# Designing a minibinder against YhbY

A lone proline sits among the glutamates and hydrophobic side chains that make up this site on YhbY, a ribosome assembly RNA-binding protein from an Acidobacteriota bacterium. Facing it is a helical minibinder of 77 residues. The structures and binding effects described here may be plausible, but all are computed predictions and none is a measurement.

Target sequence: MTLKKLNSKQRRILKQMSHHLKPLMQMGKDGASPAFIQELLEQLEHHELLKVRILNNCEWEKEAIEQILRDAEITLVQKVGHILTVYKESEEAPVINLPE

Starting binder: NPELQRAYAEYSDEGVRLLERLIASGLSEEEIAREREIHVREAEAAVERRFGRRAGIVMRRVLRFYLRLMLRLARAQ

The predicted pose of the binder on its target:
Amino acid sequence: MTLKKLNSKQRRILKQMSHHLKPLMQMGKDGASPAFIQELLEQLEHHELLKVRILNNCEWEKEAIEQILRDAEITLVQKVGHILTVYKESEEAPVINLPE
Amino acid sequence: NPELQRAYAEYSDEGVRLLERLIASGLSEEEIAREREIHVREAEAAVERRFGRRAGIVMRRVLRFYLRLMLRLARAQ
Repeated sequence: MTLKKLNSKQRRILKQMSHHLKPLMQMGKDGASPAFIQELLEQLEHHELLKVRILNNCEWEKEAIEQILRDAEITLVQKVGHILTVYKESEEAPVINLPE
Repeated sequence: NPELQRAYAEYSDEGVRLLERLIASGLSEEEIAREREIHVREAEAAVERRFGRRAGIVMRRVLRFYLRLMLRLARAQ
């Protein structure tokens, strides 16, 4: 199924929840490779909301990274500098409740 | 878990080979999508039996992503 877009309220809530988080994963020279996305999907099923640090040796363009996230149905909540905040609801153990 | 990572790789490789055969056979987009989903669900079930429910969910999500990516790349040539 296609990725459902978050409304402005939901996005704001996720941004607020993420404020204190430290990056959990790092994207290096291989960028958003299939191996990276596999690990990201594992972490998202556990955490739902997390930060990824894009390292200086990553030369992938923003648009390419965003397309890969869309392919994986991962929501990009925001990008601040080299930090991506990403979200995907856990199927087995959801803990983040987003209002309609 | 090295065994789980090997399973991810094996089902992904098998899925790509399946996708290549389906495209070469001239099947419709709908037929290709059906065959992809069958493979995805079989992989999910097999992984769930060996590694548990969470691993099965992740397998399904990873495999759907990988096959969607591979199809998009194949179409872009």

The binder meets the target mainly through helix 3, with some help from helix 1. Each design adds a mutation to the template, meaning the best binder so far, and is compared with it. Mutations always refer to the binder.

## The contact face of helices 3 and 1

Assuming the R60L variant were built, would it beat the template at binding the target?

Prediction: Probably not; it would fall far short. In helix 3, R60 forms a salt bridge with the target's loop residue E91. Leucine offers neither charge nor hydrogen bonds, which may be why the complex can no longer be modelled reliably.

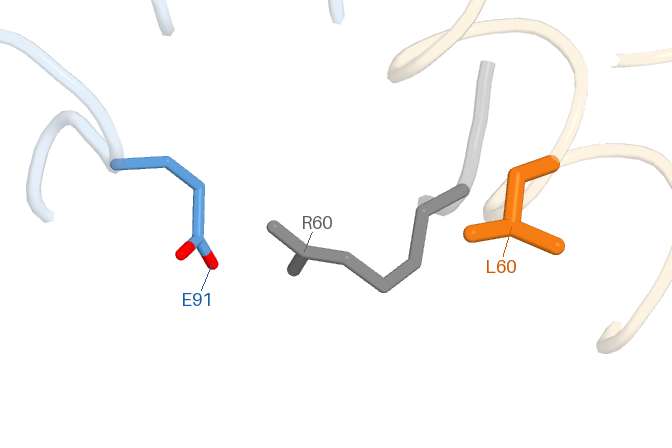
R60L beside target E91, with the old side chain in gray, the new one in orange and target residues in blue. Only one of the repeated predictions is pictured each time, with dashes for its possible hydrogen bonds; the discussion ignores those that don't recur across predictions.

Does F65Y improve, impair or maintain binding?

Prediction: It likely impairs binding severely. F65, in helix 3, nestles among target P34, I37, I68, D71 and A72. With tyrosine, no dependable binding arrangement emerges, perhaps because this largely nonpolar pocket has no room or partner for a hydroxyl.

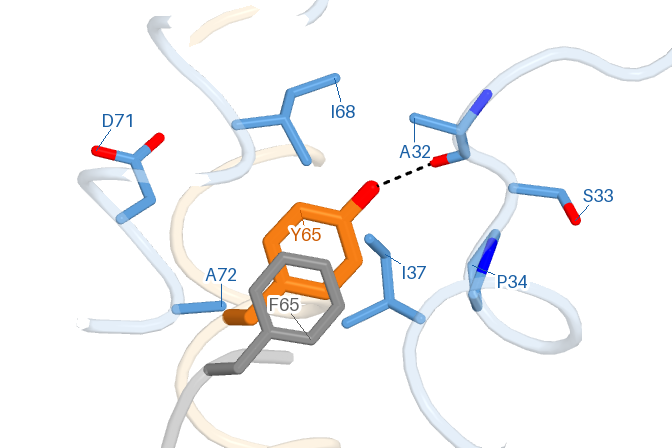
F65Y with target residues including P34, I37, I68, D71 and A72.

What does R68K do to target engagement?

Prediction: Engagement probably weakens. R68, further along helix 3, lies against target D71 and E73, hydrogen-bonding to the backbone of the first and forming a salt bridge with the second. Lysine only rests against D71. Positive charge alone seems insufficient without arginine's reach and broad hydrogen-bonding tip.

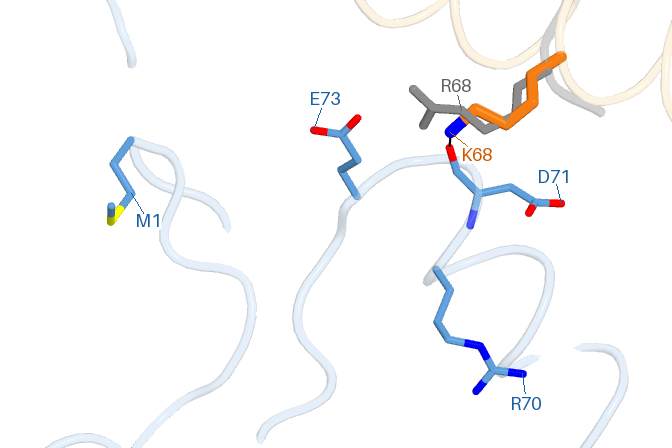
R68K with target M1, R70, D71 and E73.

True or false: with Q5M, the binder no longer binds as well as the template.

Prediction: True, it binds less well. Q5, in helix 1, hydrogen-bonds to target Q38. Methionine still touches that residue, but nonpolar contact appears to be a poor substitute for the pairing of two amides.

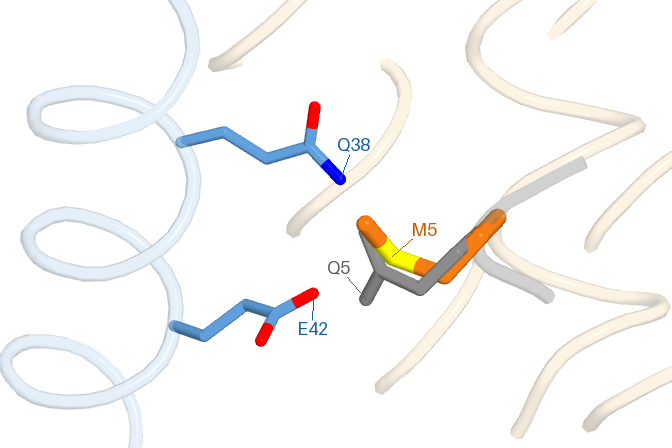
Q5M with target Q38 and E42.

Would a binder carrying F65L outdo the template?

Prediction: Probably not; it would trail by a wide margin. Leucine is hydrophobic but smaller than phenylalanine and not flat, and the binder finds no convincing position on the target. Together with the tyrosine result, this suggests that the pocket between target P34 and I68 selects for shape as well as nonpolar character.

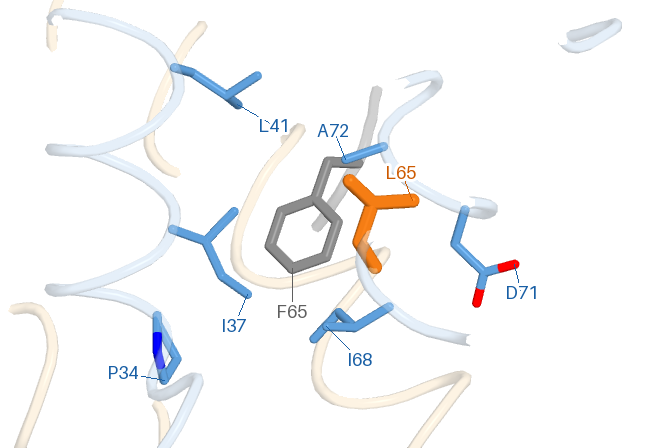
F65L with target P34, I37, L41, I68, D71 and A72.

## Helix 2 and the length of helix 3

Is E35R likely to improve, impair or maintain binding?

Prediction: It likely improves binding greatly. Position 35 lies in helix 2, where neither glutamate nor arginine keeps any steady contact with the target, so contacts do not explain the gain. Added positive charge might suit the acidic site from a distance, or affect the binder's own fold. E35R joins the template.

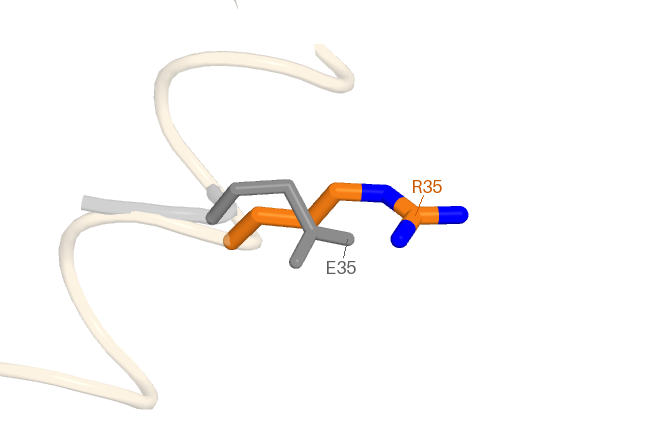
E35R, with no target residue near enough to be drawn.

What is the consequence of R61E for target engagement?

Prediction: Probably much weaker engagement. R61, in helix 3, lies against target L41, K88 and E91, forms salt bridges with E45 and E91, and hydrogen-bonds to the backbone of E89. Its positive charge is also close to K88.

Glutamate pairs with K88 and still touches L41, but gives up arginine's salt bridges and backbone bond and sits near the like-charged E73. The salt bridge to target E92 also passes from binder R54 to R53. The surrounding acids appear to matter more than the single lysine.

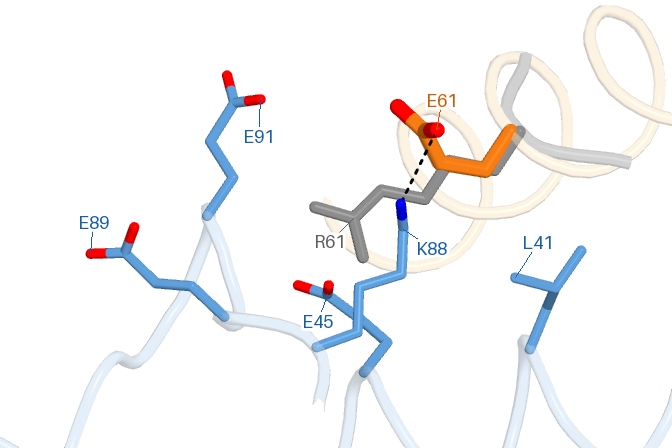
R61E with target L41, E45, K88, E89 and E91.

True or false: Y66M leaves the binder worse at binding than the template.

Prediction: False; it binds about as well. Y66, in helix 3, leans on target P34, and methionine does the same. This contact apparently needs neither ring nor hydroxyl. With no clear gain, the template keeps tyrosine.

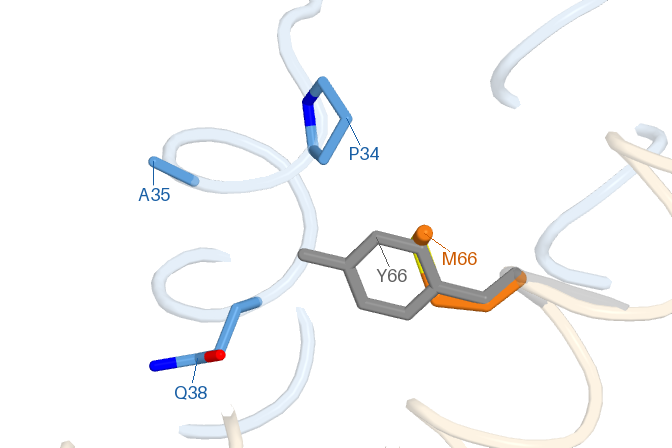
Y66M with target P34, A35 and Q38.

If the R72T variant were made, would it bind better than the template?

Prediction: Probably not; it would be far weaker. Near the end of helix 3, R72 lies along target Q67 and D71 and forms a salt bridge with D71. Threonine, short and uncharged, makes no lasting contact, so this end of the helix presumably loses an anchor.

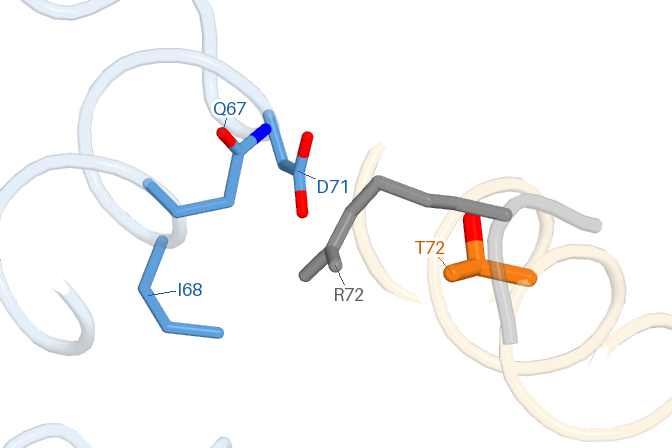
R72T with target Q67, I68 and D71.

Does R60Q improve binding, impair it or maintain it?

Prediction: It likely maintains binding. Glutamine replaces the salt bridge to target E91 with a hydrogen bond. Binder R61 and V62 lose their packing against E91 and L41 respectively, and binder E44 comes near the like-charged E91, with little net effect. A polar link seems to suffice here, though the template retains R60.

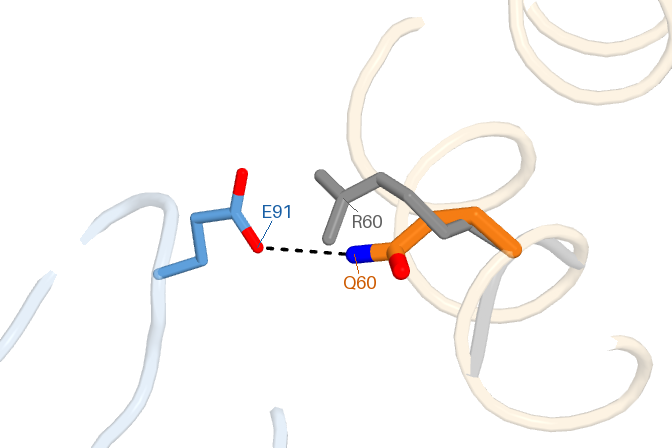
R60Q beside target E91.

How does R60F affect target engagement?

Prediction: Engagement probably becomes much weaker. Phenylalanine loses the link to target E91, and the binder shifts. Binder S12 and V62 now meet target P34, and R61 pairs with E73, while Q5 loses its hydrogen bonds to Q38 and E42 and R53 leaves E92. Taken together, leucine, glutamine and phenylalanine suggest that position 60 needs a hydrogen-bond donor.

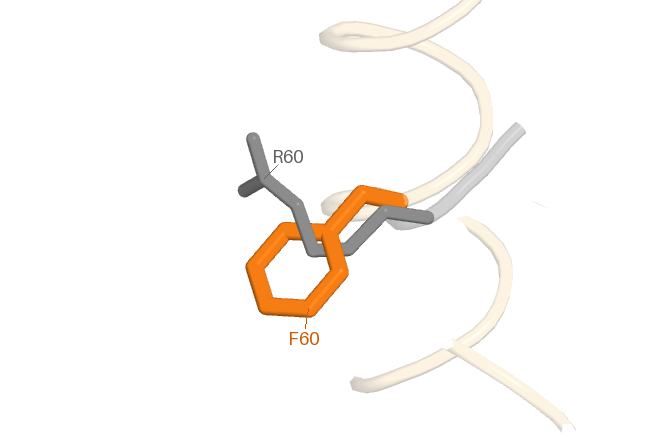
R60F, with the old binder overlaid on the new pose and no target residue close enough to draw.

True or false: with Q5T, the binder no longer matches the template.

Prediction: True, it binds less well. In the current template, Q5 hydrogen-bonds to both Q38 and E42 of the target, whereas threonine only grazes Q38. Methionine has length and threonine has polarity, but the position seems to need both.

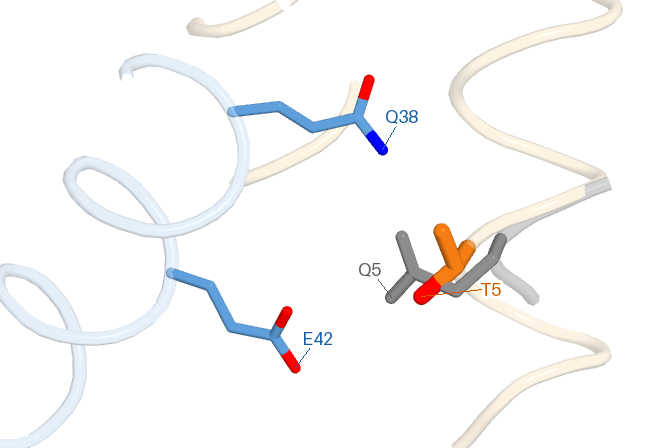
Q5T with target Q38 and E42.

Assuming R61K were built, would it surpass the template?

Prediction: Most likely, yes. Lysine preserves the salt bridge to target E45, the hydrogen bond to the E89 backbone and the packing against L41, K88 and E91. It gives up the E91 salt bridge but also sheds the close like-charge encounter with K88. Nearby, binder I57 gains contact with target E45, and R54 stops packing against H46.

A smaller cationic tip may fit this mixed-charge spot more comfortably while still serving E45, which glutamate cannot do. The template now carries E35R+R61K.

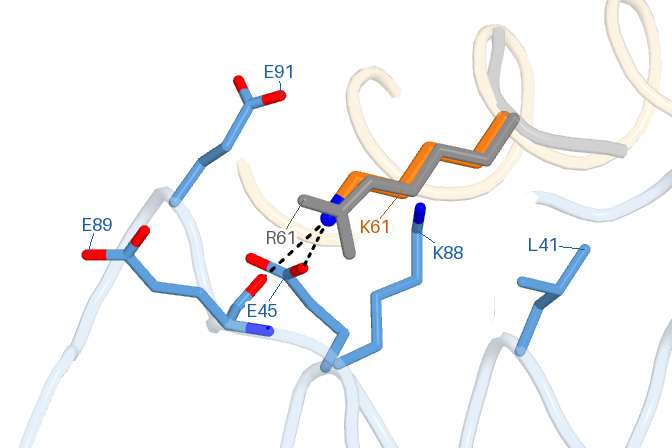
R61K with target L41, E45, K88, E89 and E91.

Should R72M improve, impair or maintain binding?

Prediction: It likely impairs binding sharply. Methionine merely brushes target D71, with no salt bridge and no contact with Q67. Binder K61 also loses its hold on L41 and the E89 backbone, and F65 loses P34, although R54 regains its packing against H46. Since a long neutral side chain fares poorly just as a short one does, the charge probably matters.

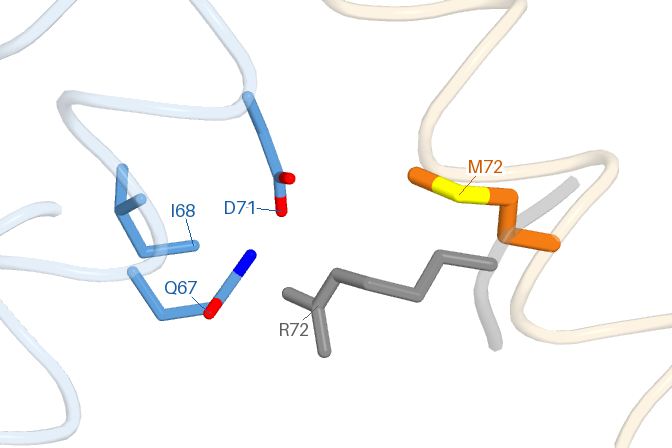
R72M with target Q67, I68 and D71.

What follows from Y66L for target engagement?

Prediction: Probably no real change. Leucine takes over tyrosine's contact with target P34, while binder V62 slips away from L41 at no evident cost. As with methionine, a sizeable hydrophobic group seems to be enough. Y66 stays in the template.

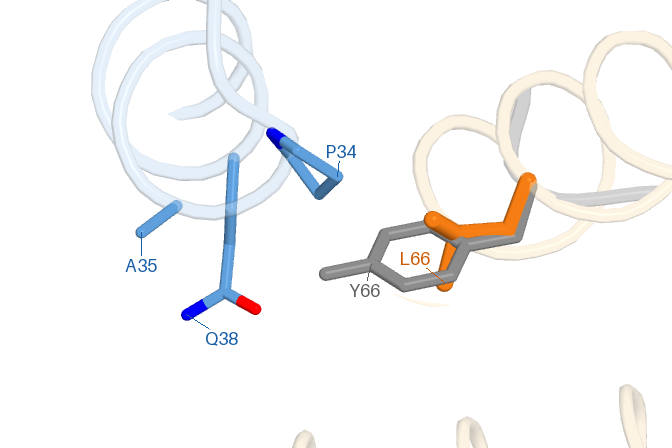
Y66L with target P34, A35 and Q38.

## Along helix 2

True or false: with R49A, the binder falls behind the template in binding.

Prediction: False; the two are about even. Neither arginine nor alanine at this helix 2 position holds a contact with the target. Removing this charge has little apparent effect, so overall positive charge is unlikely to be the whole explanation for E35R. The template keeps R49.

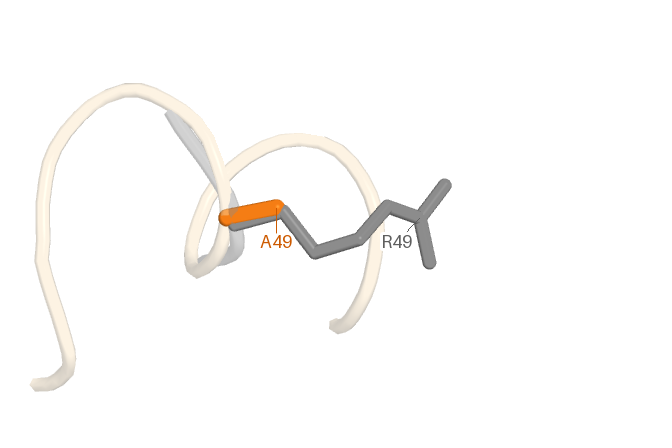
R49A, with no target residue within drawing range.

Would the R36F variant beat the template at binding the target?

Prediction: Most likely yes, and by a wide margin. Position 36, also in helix 2, has no sustained target contact with either side chain. Elsewhere, binder R54 gains packing against target H46 and R72 against D71, while K61 loses it with E91 and V62 with L41. These small exchanges do not explain so large a gain, though an effect on the binder's own helices is possible. R36F enters the template.

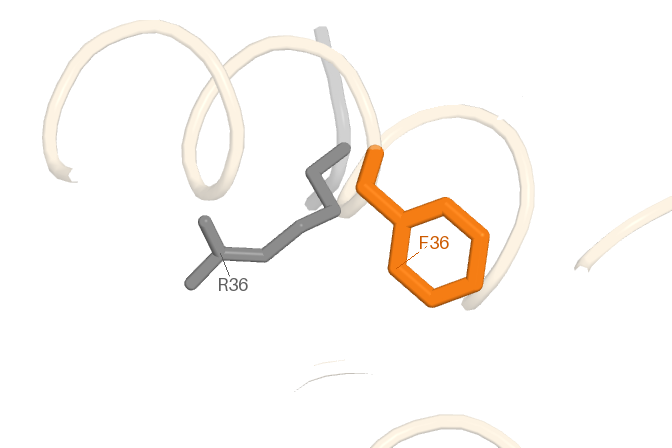
R36F, with no target residue nearby to show.

## What the YhbY site favors

The best design overall carries E35R+R36F+R61K. It is predicted to bind far better than the starting binder, and its interface is modelled with confidence.

Final binder: NPELQRAYAEYSDEGVRLLERLIASGLSEEEIARRFEIHVREAEAAVERRFGRRAGIVMRKVLRFYLRLMLRLARAQ

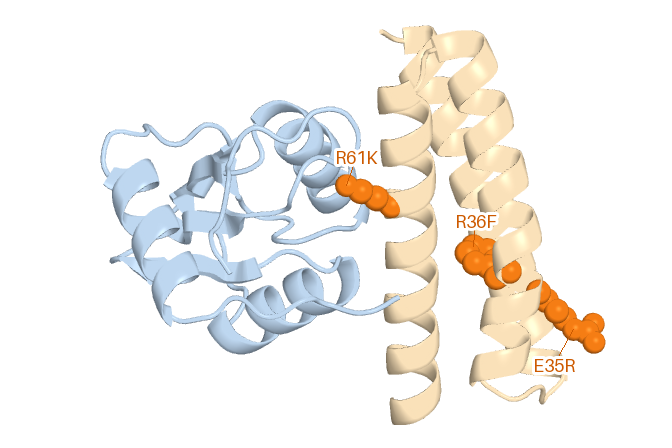
The whole final complex, with the target in pale blue, the binder in pale orange and the side chains that differ from the start as orange spheres.

The predictions favor a helix with a closely fitted aromatic ring flanked by positive charges. Binder position 65 wants phenylalanine for the pocket of target P34, I37, I68, D71 and A72. Arginine is preferred at 68 and 72, facing target E73 and D71. Position 61 does best with lysine, which pairs with target E45 beside K88.

Position 60 accepts arginine or glutamine to bond with target E91, and position 5 favors glutamine to reach Q38 and E42. Position 66 is more forgiving, covering target P34 about equally well with tyrosine, methionine or leucine. Binder Y8, R53, R54, I57, V58 and V62 complete the modelled interface, but their preferences are untested. Away from the target, the predictions favor R35 and F36 for reasons the contacts leave open.

The changes they disfavor are tyrosine or leucine at 65, negative charge at 61, lysine at 68, neutral side chains at 72, hydrophobic ones at 60, and anything at 5 too short or too nonpolar to keep its hydrogen bonds.